Mutations in an antibody Fv designed against EsiB

The target is secretory immunoglobulin A-binding protein EsiB from Acidithiobacillus thiooxidans, possibly one domain of it: MNKLVKWAHAGDPAAENALGVHYFYGRGIPKNQQKADIWFRKSAESGNANGAFHLAFAYNFGEGVPTNTHKAVYWWQQSAKDRKK

The starting antibody Fv: VH: EVQLQESGPSLVKPSQTLSLTCSVTGDSVSDHPWSWIRKFPGNKLEYMGYINSNGNTNYHPSLKSRISITRDTSKNQYYLQLNSVTTEDTATYYCARILESYWGQGTSVTVSS VL: DIVLTQSPATLSVTPGDSVSLSCRASQSVINQLHWYQQKSHESPRLLIKYATQSMSGIPSRFSGSGSGTDFTLSINSVETEDFGMYFCQQIFTNNMTFGGGTKLEIK

Structure prediction before any mutation:
């Protein structure tokens, strides 16, 4: 947990996504979907496909952010580019 | 292990309201979006809508005037209410957890006088 | 709504045949397409997620391919247990539509 937080704050995209997952479900920290989405965005903007998937999911279903189908589609598309990104 | 089970009447008269319950075990209804899907005679599937982990809903446009999806987090259940039913609402109704492919067994509902 | 058109509507085969089922979307859904099997009196069973990713426990004779608008479910050497309905579903939008289905039946 402490190592994960350090790596995420250092900008590691996989750690950012994993920290987002911990916030989303409340695993080892209190559940907070808004914080989860912040970490998913950092991961997605760094090209991590899992982060982009989770961010798209959040926009598609209004989980921690208001529903936004245009942003959901955008991040689904980024998630699908997991080759070489 | 996540399990979903539909319950409710098997016969509903036209113009009445169809009310179904989905009982969830192995997961919390407050943690995921939860859906209702139905299968018509002739093997046509229709996605009816969902309720998300915050209690907000999204409905198929053709049903929007008649459908309500609600939940009771203390009972770990969510519900379908479909108003003003006709014989065209005769179908097998499924509750499901979106994207992870957890489906109930389905419940057959006939709308007939 | 994104319309998914499945073809053929019915496919009659002998066990051991290899078959391909088509799903065509009215607009690109990238890889946001799932394939389901549904046998009589059962719930749908997810076979393939995201166009190509087999679910755990699905026999290797099932495979998915395609992206964009054209998708294929392939079954190599059909077994008697494979007969039933097959549906595609797009998850690209939150109004998640299904195809009309393909019935796989014994010849």
């Amino acid at each position: 947990m402490n190592k994960l937080v350090k790596w995420a704050h250092a900008g590691d995209p996989a750690a950012e996504n994993a920290l987002g997952v911990h916030y989303f479900y409340g695993r080892g920290i209190p559940k907070n979907q808004q914080k989860a989405d912040i970490w998913f965005r950092k991961s997605a903007e760094s090209g991590n496909a899992n982060g982009a998937f989770h961010l798209a999911f959040a926009y598609n279903f209004g989980e921690g952010v208001p529903t936004n189908t245009h942003k959901a589609v955008y991040w689904w598309q980024q998630s699908a580019k997991d080759r070489k990104k | 292990e996540v399990q979903l089970q539909e319950s409710g009447p098997s016969l509903v008269k036209p113009s009445q309201t169809l009310s179904l319950t989905c009982s969830v075990t192995g997961d919390s209804v407050s943690d995921h979006p939860w859906s209702w899907i139905r299968k018509f005679p002739g093997n046509k599937l229709e996605y009816m809508g969902y309720i998300n982990s915050n209690g907000n809903t999204n409905y198929h446009p053709s049903l929007k005037s008649r459908i309500s999806i609600t939940r009771d987090t203390s009972k770990n259940q969510y519900y379908l209410q479909l108003n003003s039913v006709t014989t065209e609402d005769t179908a097998t109704y499924y509750c499901a957890r979106i994207l992870e492919s957890y489906w109930g067994q389905g419940t057959s509902v006939t709308v007939s006088s | 709504d994104i319309v998914l058109t499945q073809s053929p509507a019915t496919l009659s085969v002998t066990p051991g045949d290899s078959v391909s089922l088509s799903c065509r979307a009215s607009q690109s859904v990238i890889n946001q397409l799932h394939w389901y099997q549904q046998k009589s009196h059962e719930s749908p069973r997810l076979l393939i997620k995201y166009a190509t990713q087999s679910m755990s426990g699905i026999p290797s004779r099932f495979s998915g391919s395609g992206s964009g608008t054209d998708f294929t479910l392939s079954i190599n050497s059909v077994e008697t247990e494979d007969f039933g309905m097959y549906f595609c579903q797009q998850i690209f939008t939150n109004n998640m539509t299904f195809g009309g289905g393909t019935k796989l039946e014994i010849k």

The site is mostly helical, with aromatic target residues Y25, F53, F57, F61 and W76 and a loop through G62 and E63. The heavy chain meets Y25, F57, F61 and the loop, while the light chain reaches F53, N60, F61, V73, W76 and Q77. Numbering is sequential along each chain. All structures here are predicted, and every binding outcome is computed from them rather than measured.

What happens with light-chain Q32->E and I91->V together? Predicted binding is reduced. Light-chain Q32 lies against target W76, which light-chain I91 only grazes, and the mutant cannot be placed reliably. A negative charge beside the indole ring may be unwelcome, but the two effects cannot be separated.

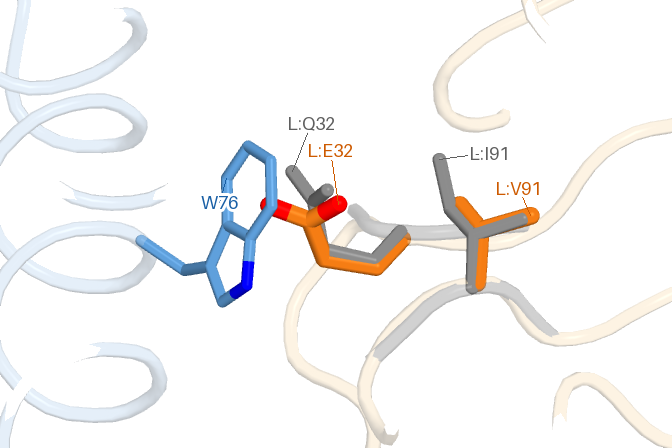
Light-chain Q32->E and I91->V near target W76, overlaid on the earlier pose, with old side chains gray, new ones orange and target residues blue. Throughout, dashed lines are the polar contacts of just the one model drawn; the text goes by what most predictions agree on, which may be fewer bonds.

How does heavy-chain Y50->D fare? It is disfavored by the calculation. The CDR-H2 tyrosine rests on target F61, whereas aspartate yields no dependable pose. A small charged group is probably a poor partner for a phenyl ring.

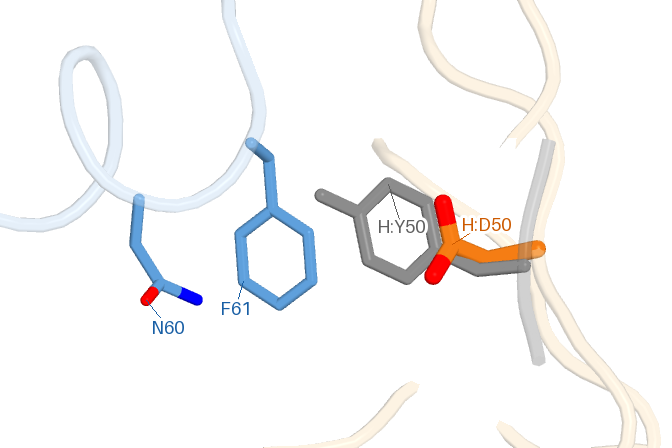
Heavy-chain Y50->D with target N60 and F61.

What about light-chain F92->L with N94->Q? This mutant is predicted to bind better and becomes the incumbent, the design on which later mutants are built. In CDR-L3, leucine keeps the contact with target V73. Glutamine retains the hydrogen bond to the backbone of target N60, adds another to that residue and reaches target T69. Either the longer amide or the smaller hydrophobe could be responsible.

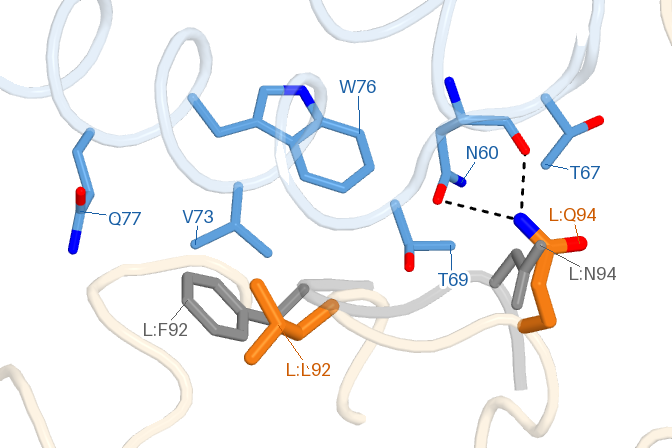
Light-chain F92->L and N94->Q with target N60, T69, V73 and W76.

What does light-chain Q94->K do? It is predicted to be severely damaging. Glutamine hydrogen-bonds to target N60 and touches T69, but lysine leaves no trustworthy complex. Lysine adds a charge and cannot accept a hydrogen bond, which suggests that a neutral amide suits this spot.

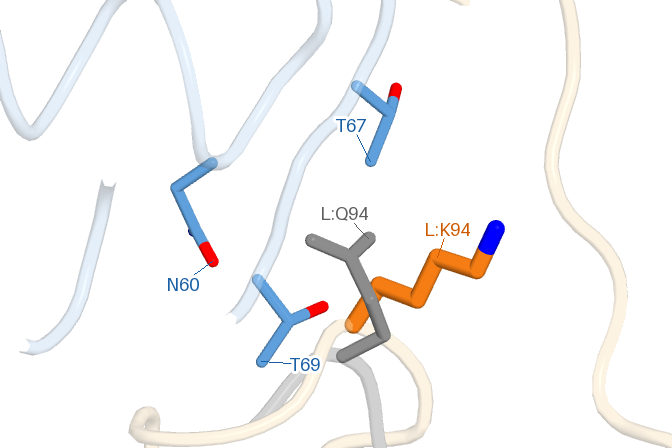
Light-chain Q94->K with target N60, T67 and T69.

How do heavy-chain D31->S and Y50->R compare with the incumbent? Predicted binding is greatly reduced. The original residues lie against target Y25 and F61, respectively, and the mutant's placement is uncertain. Again a charge replaces the ring beside F61, a plausible cause, though losing the aspartate may also matter.

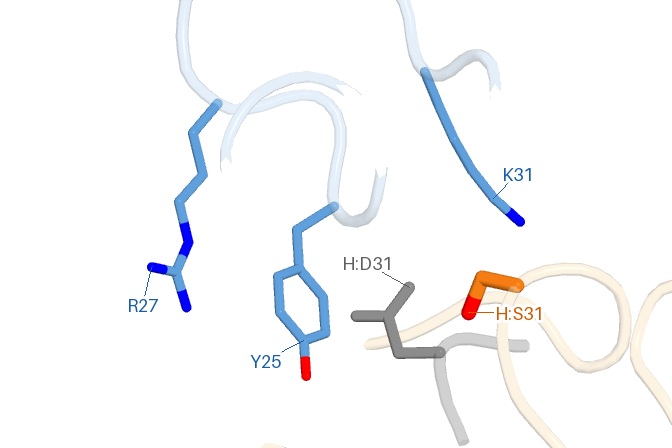
Heavy-chain D31->S with target Y25, R27 and K31.

What follows from heavy-chain S53->L plus light-chain Y50->N? The pair is strongly disfavored by the calculation. The serine hydrogen-bonds to target Q33 and E63, and the tyrosine meets target F53. No reliable pose emerges, but leucine's side chain cannot make those bonds and asparagine offers little nonpolar surface, so both may contribute.

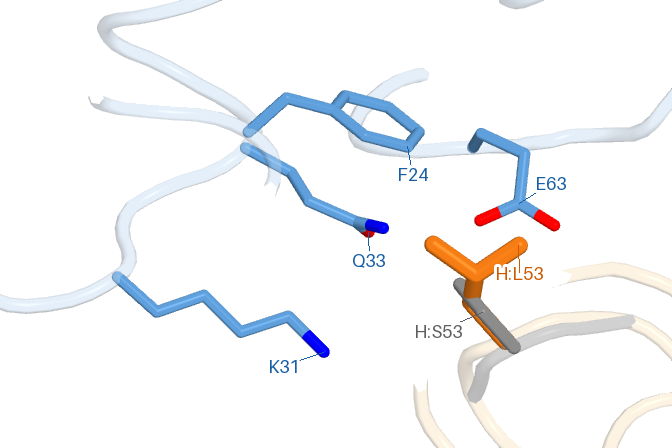
Heavy-chain S53->L, overlaid on the earlier pose, with target F24, K31, Q33 and E63.

What is the effect of heavy-chain N52->S? The mutant is predicted to bind far worse. This CDR-H2 asparagine hydrogen-bonds to the backbone of target F61 and G62 and leans on E63. With serine the complex is poorly defined, probably because the side chain, although polar, is too short to bridge those backbone groups.

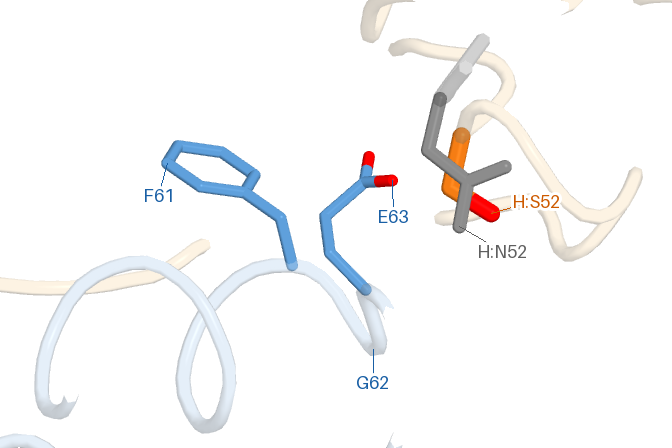
Heavy-chain N52->S with target F61, G62 and E63.

And heavy-chain S53->Q with light-chain M96->F? Predicted binding is sharply reduced, with no convincing pose. Glutamine may be too long to copy serine's bonds to target Q33 and E63, and a rigid ring may not fit where methionine meets target F61. Neither mutation is tested alone.

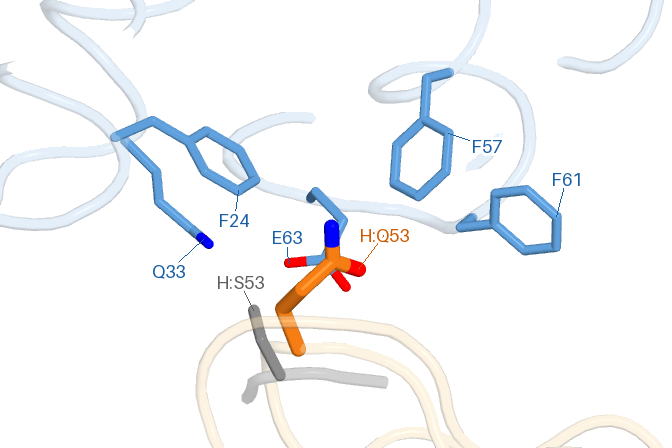
Heavy-chain S53->Q, overlaid on the earlier pose, with target F24, Q33, F61 and E63.

How does the design respond to light-chain I30->E and Y50->M? It is predicted to bind worse. The incumbent sets the isoleucine against target Q77 and the tyrosine against target F53, while the mutant has no settled position. The added charge, the lost ring or both could explain this.

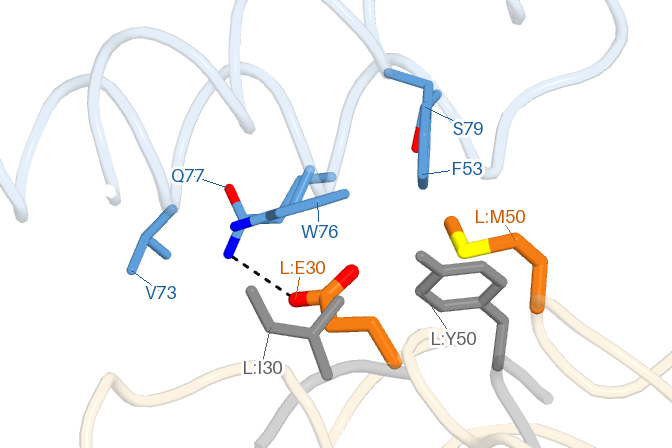
Light-chain I30->E and Y50->M with target F53, W76 and Q77.

What comes of light-chain Q32->M? Predicted binding is greatly improved, and this mutant becomes the incumbent. Both side chains lie against target W76 from CDR-L1. The likely difference is the quality of that contact, since methionine offers the indole a flexible nonpolar surface without the cost of burying an amide.

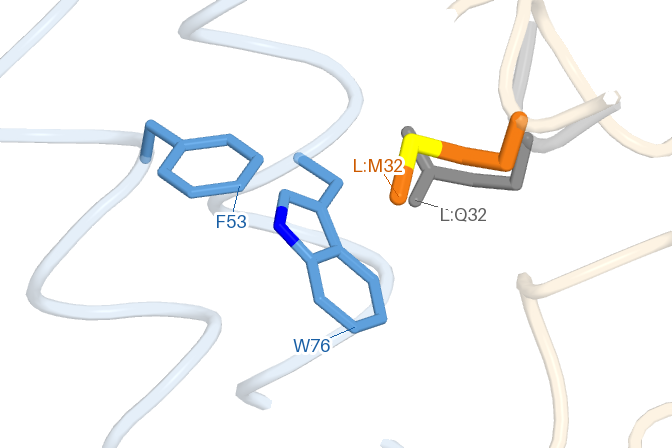
Light-chain Q32->M with target F53 and W76.

Where do heavy-chain S53->D and light-chain Y50->R lead? They are predicted to be very damaging, and no credible complex results. Aspartate puts a negative charge where serine bonds to target Q33 and E63, so E63 may repel it. Arginine also removes the aromatic partner of target F53, leaving the cause unresolved.

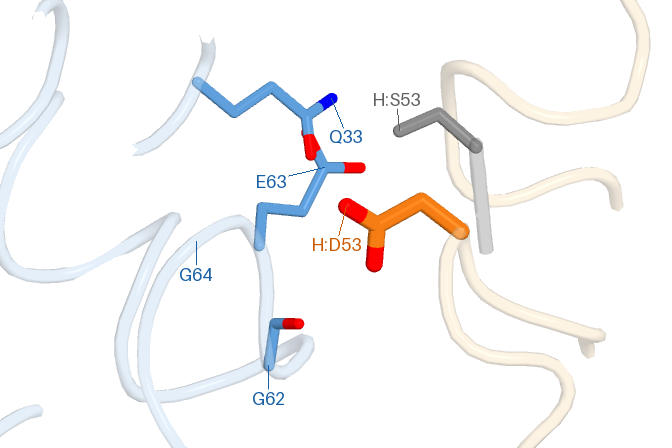
Heavy-chain S53->D with target Q33, G62, E63 and G64.

What if light-chain Q94->N restores the starting residue? Predicted binding is essentially unchanged, and the incumbent keeps glutamine. Asparagine holds the bond to the backbone of target N60 but gives up the second bond and the T69 contact. Those extras appear to matter little here, hinting that light-chain F92->L supplied the earlier gain, although the background has since changed.

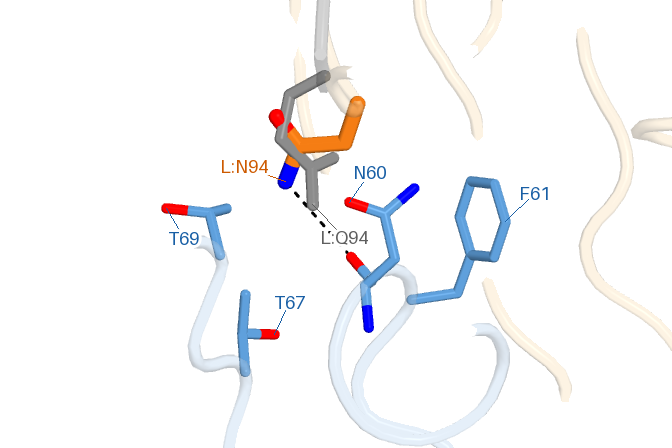
Light-chain Q94->N with target N60, F61, T67 and T69.

How does light-chain N31->R turn out? It is disfavored by the calculation. Asparagine only brushes target A80, while arginine lies against it, so added contact does not explain the result. Confining a long charged side chain beside an alanine may cost more than it returns.

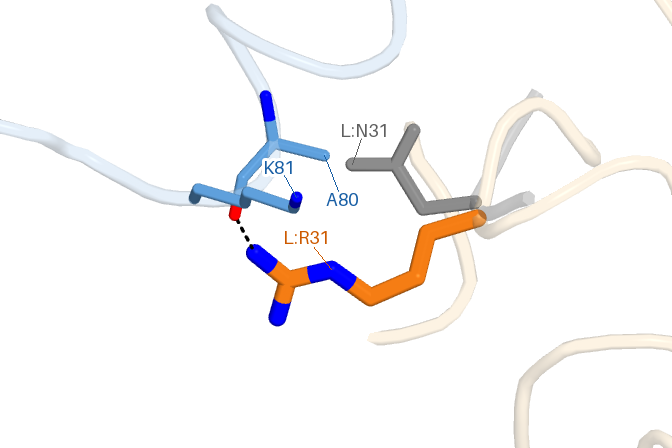
Light-chain N31->R with target A80 and K81.

What does heavy-chain S101->P bring? It is predicted to be advantageous and is carried forward. Neither residue makes steady contact with the target. Elsewhere, light-chain I30 and L92 gain contact with target W76, while heavy-chain I98 loses contact with target F57. Proline may act indirectly, stiffening CDR-H3 and shifting how the Fv sits.

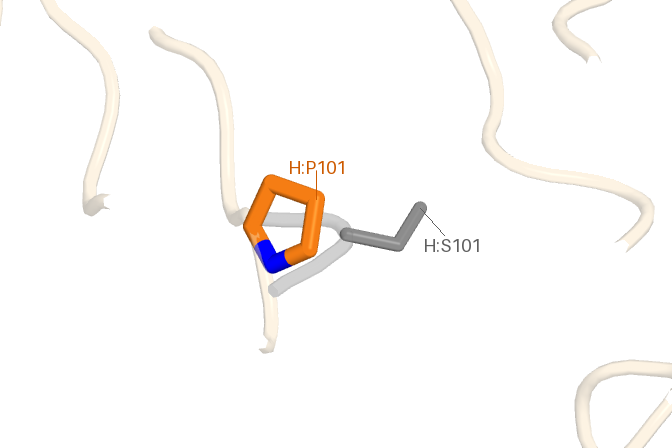
Heavy-chain S101->P, with no target residue near enough to draw.

What results from heavy-chain P33->L with light-chain I30->Y? This mutant is predicted to bind much worse. The proline fits against target F57 and F61, and the isoleucine against target W76 and Q77. Both replacements are bulkier, so crowding is plausible, but there is no dependable pose to confirm it.

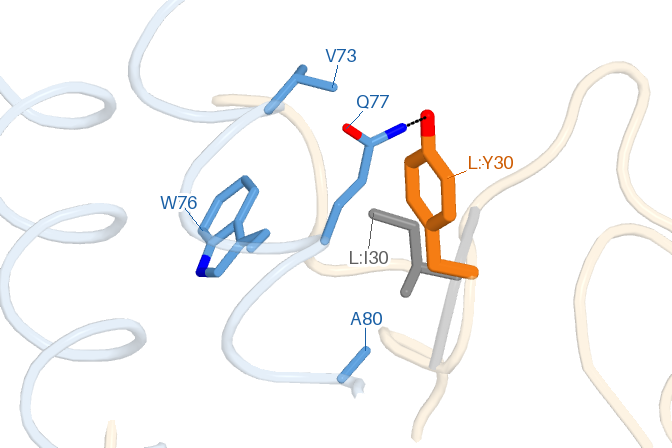
Light-chain I30->Y with target V73, W76, Q77 and A80.

How do heavy-chain Y50->W and I98->V fare together? The pair is favored by the calculation and joins the incumbent. Both positions contact target F61 before and after. A broader ring and a smaller aliphatic group may enclose it more neatly, though neither mutation can be credited alone.

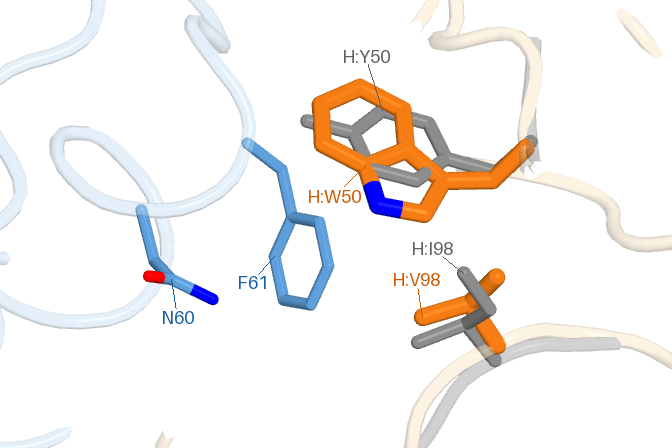
Heavy-chain Y50->W and I98->V with target N60 and F61.

This last mutant is the best overall and is predicted to bind far better than the start, with a confidently modelled interface. It carries heavy-chain Y50->W, I98->V and S101->P, and light-chain Q32->M, F92->L and N94->Q.

The final sequence: VH: EVQLQESGPSLVKPSQTLSLTCSVTGDSVSDHPWSWIRKFPGNKLEYMGWINSNGNTNYHPSLKSRISITRDTSKNQYYLQLNSVTTEDTATYYCARVLEPYWGQGTSVTVSS VL: DIVLTQSPATLSVTPGDSVSLSCRASQSVINMLHWYQQKSHESPRLLIKYATQSMSGIPSRFSGSGSGTDFTLSINSVETEDFGMYFCQQILTQNMTFGGGTKLEIK

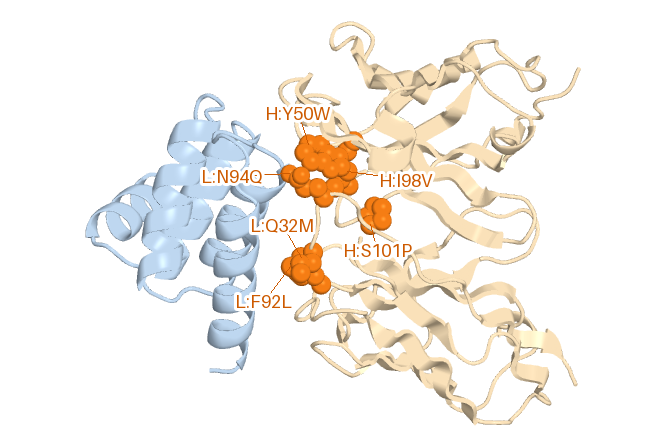
The final complex, with the target pale blue, the binder pale orange and side chains that differ from the start as orange spheres.

Against this target, the predictions favor nonpolar cover for the aromatic residues. Target F61 is surrounded by heavy-chain P33, an aromatic ring at heavy-chain 50, an aliphatic residue at heavy-chain 98 and light-chain M96. Target F53 and W76 meet light-chain M32, the clearest single gain, with light-chain Y50 and heavy-chain L99 also on F53, and light-chain I30 and L92 on W76. Away from direct contact, proline is favored at heavy-chain 101.

At the polar contacts, the predictions favor neutral hydrogen-bonding side chains: heavy-chain N52 for the backbone of target F61 and G62, and either amide at light-chain 94 for the backbone of target N60. Heavy-chain S53, which bonds to target Q33 and E63, also seems worth keeping, though it is only ever changed alongside another position.

The predictions argue against aspartate at heavy-chain 50, serine at heavy-chain 52, lysine at light-chain 94 and arginine at light-chain 31. Paired mutations warn, less certainly, against other new charges at the interface, loss of the light-chain Y50 ring and extra bulk at heavy-chain 33 or 53 or light-chain 30 or 96.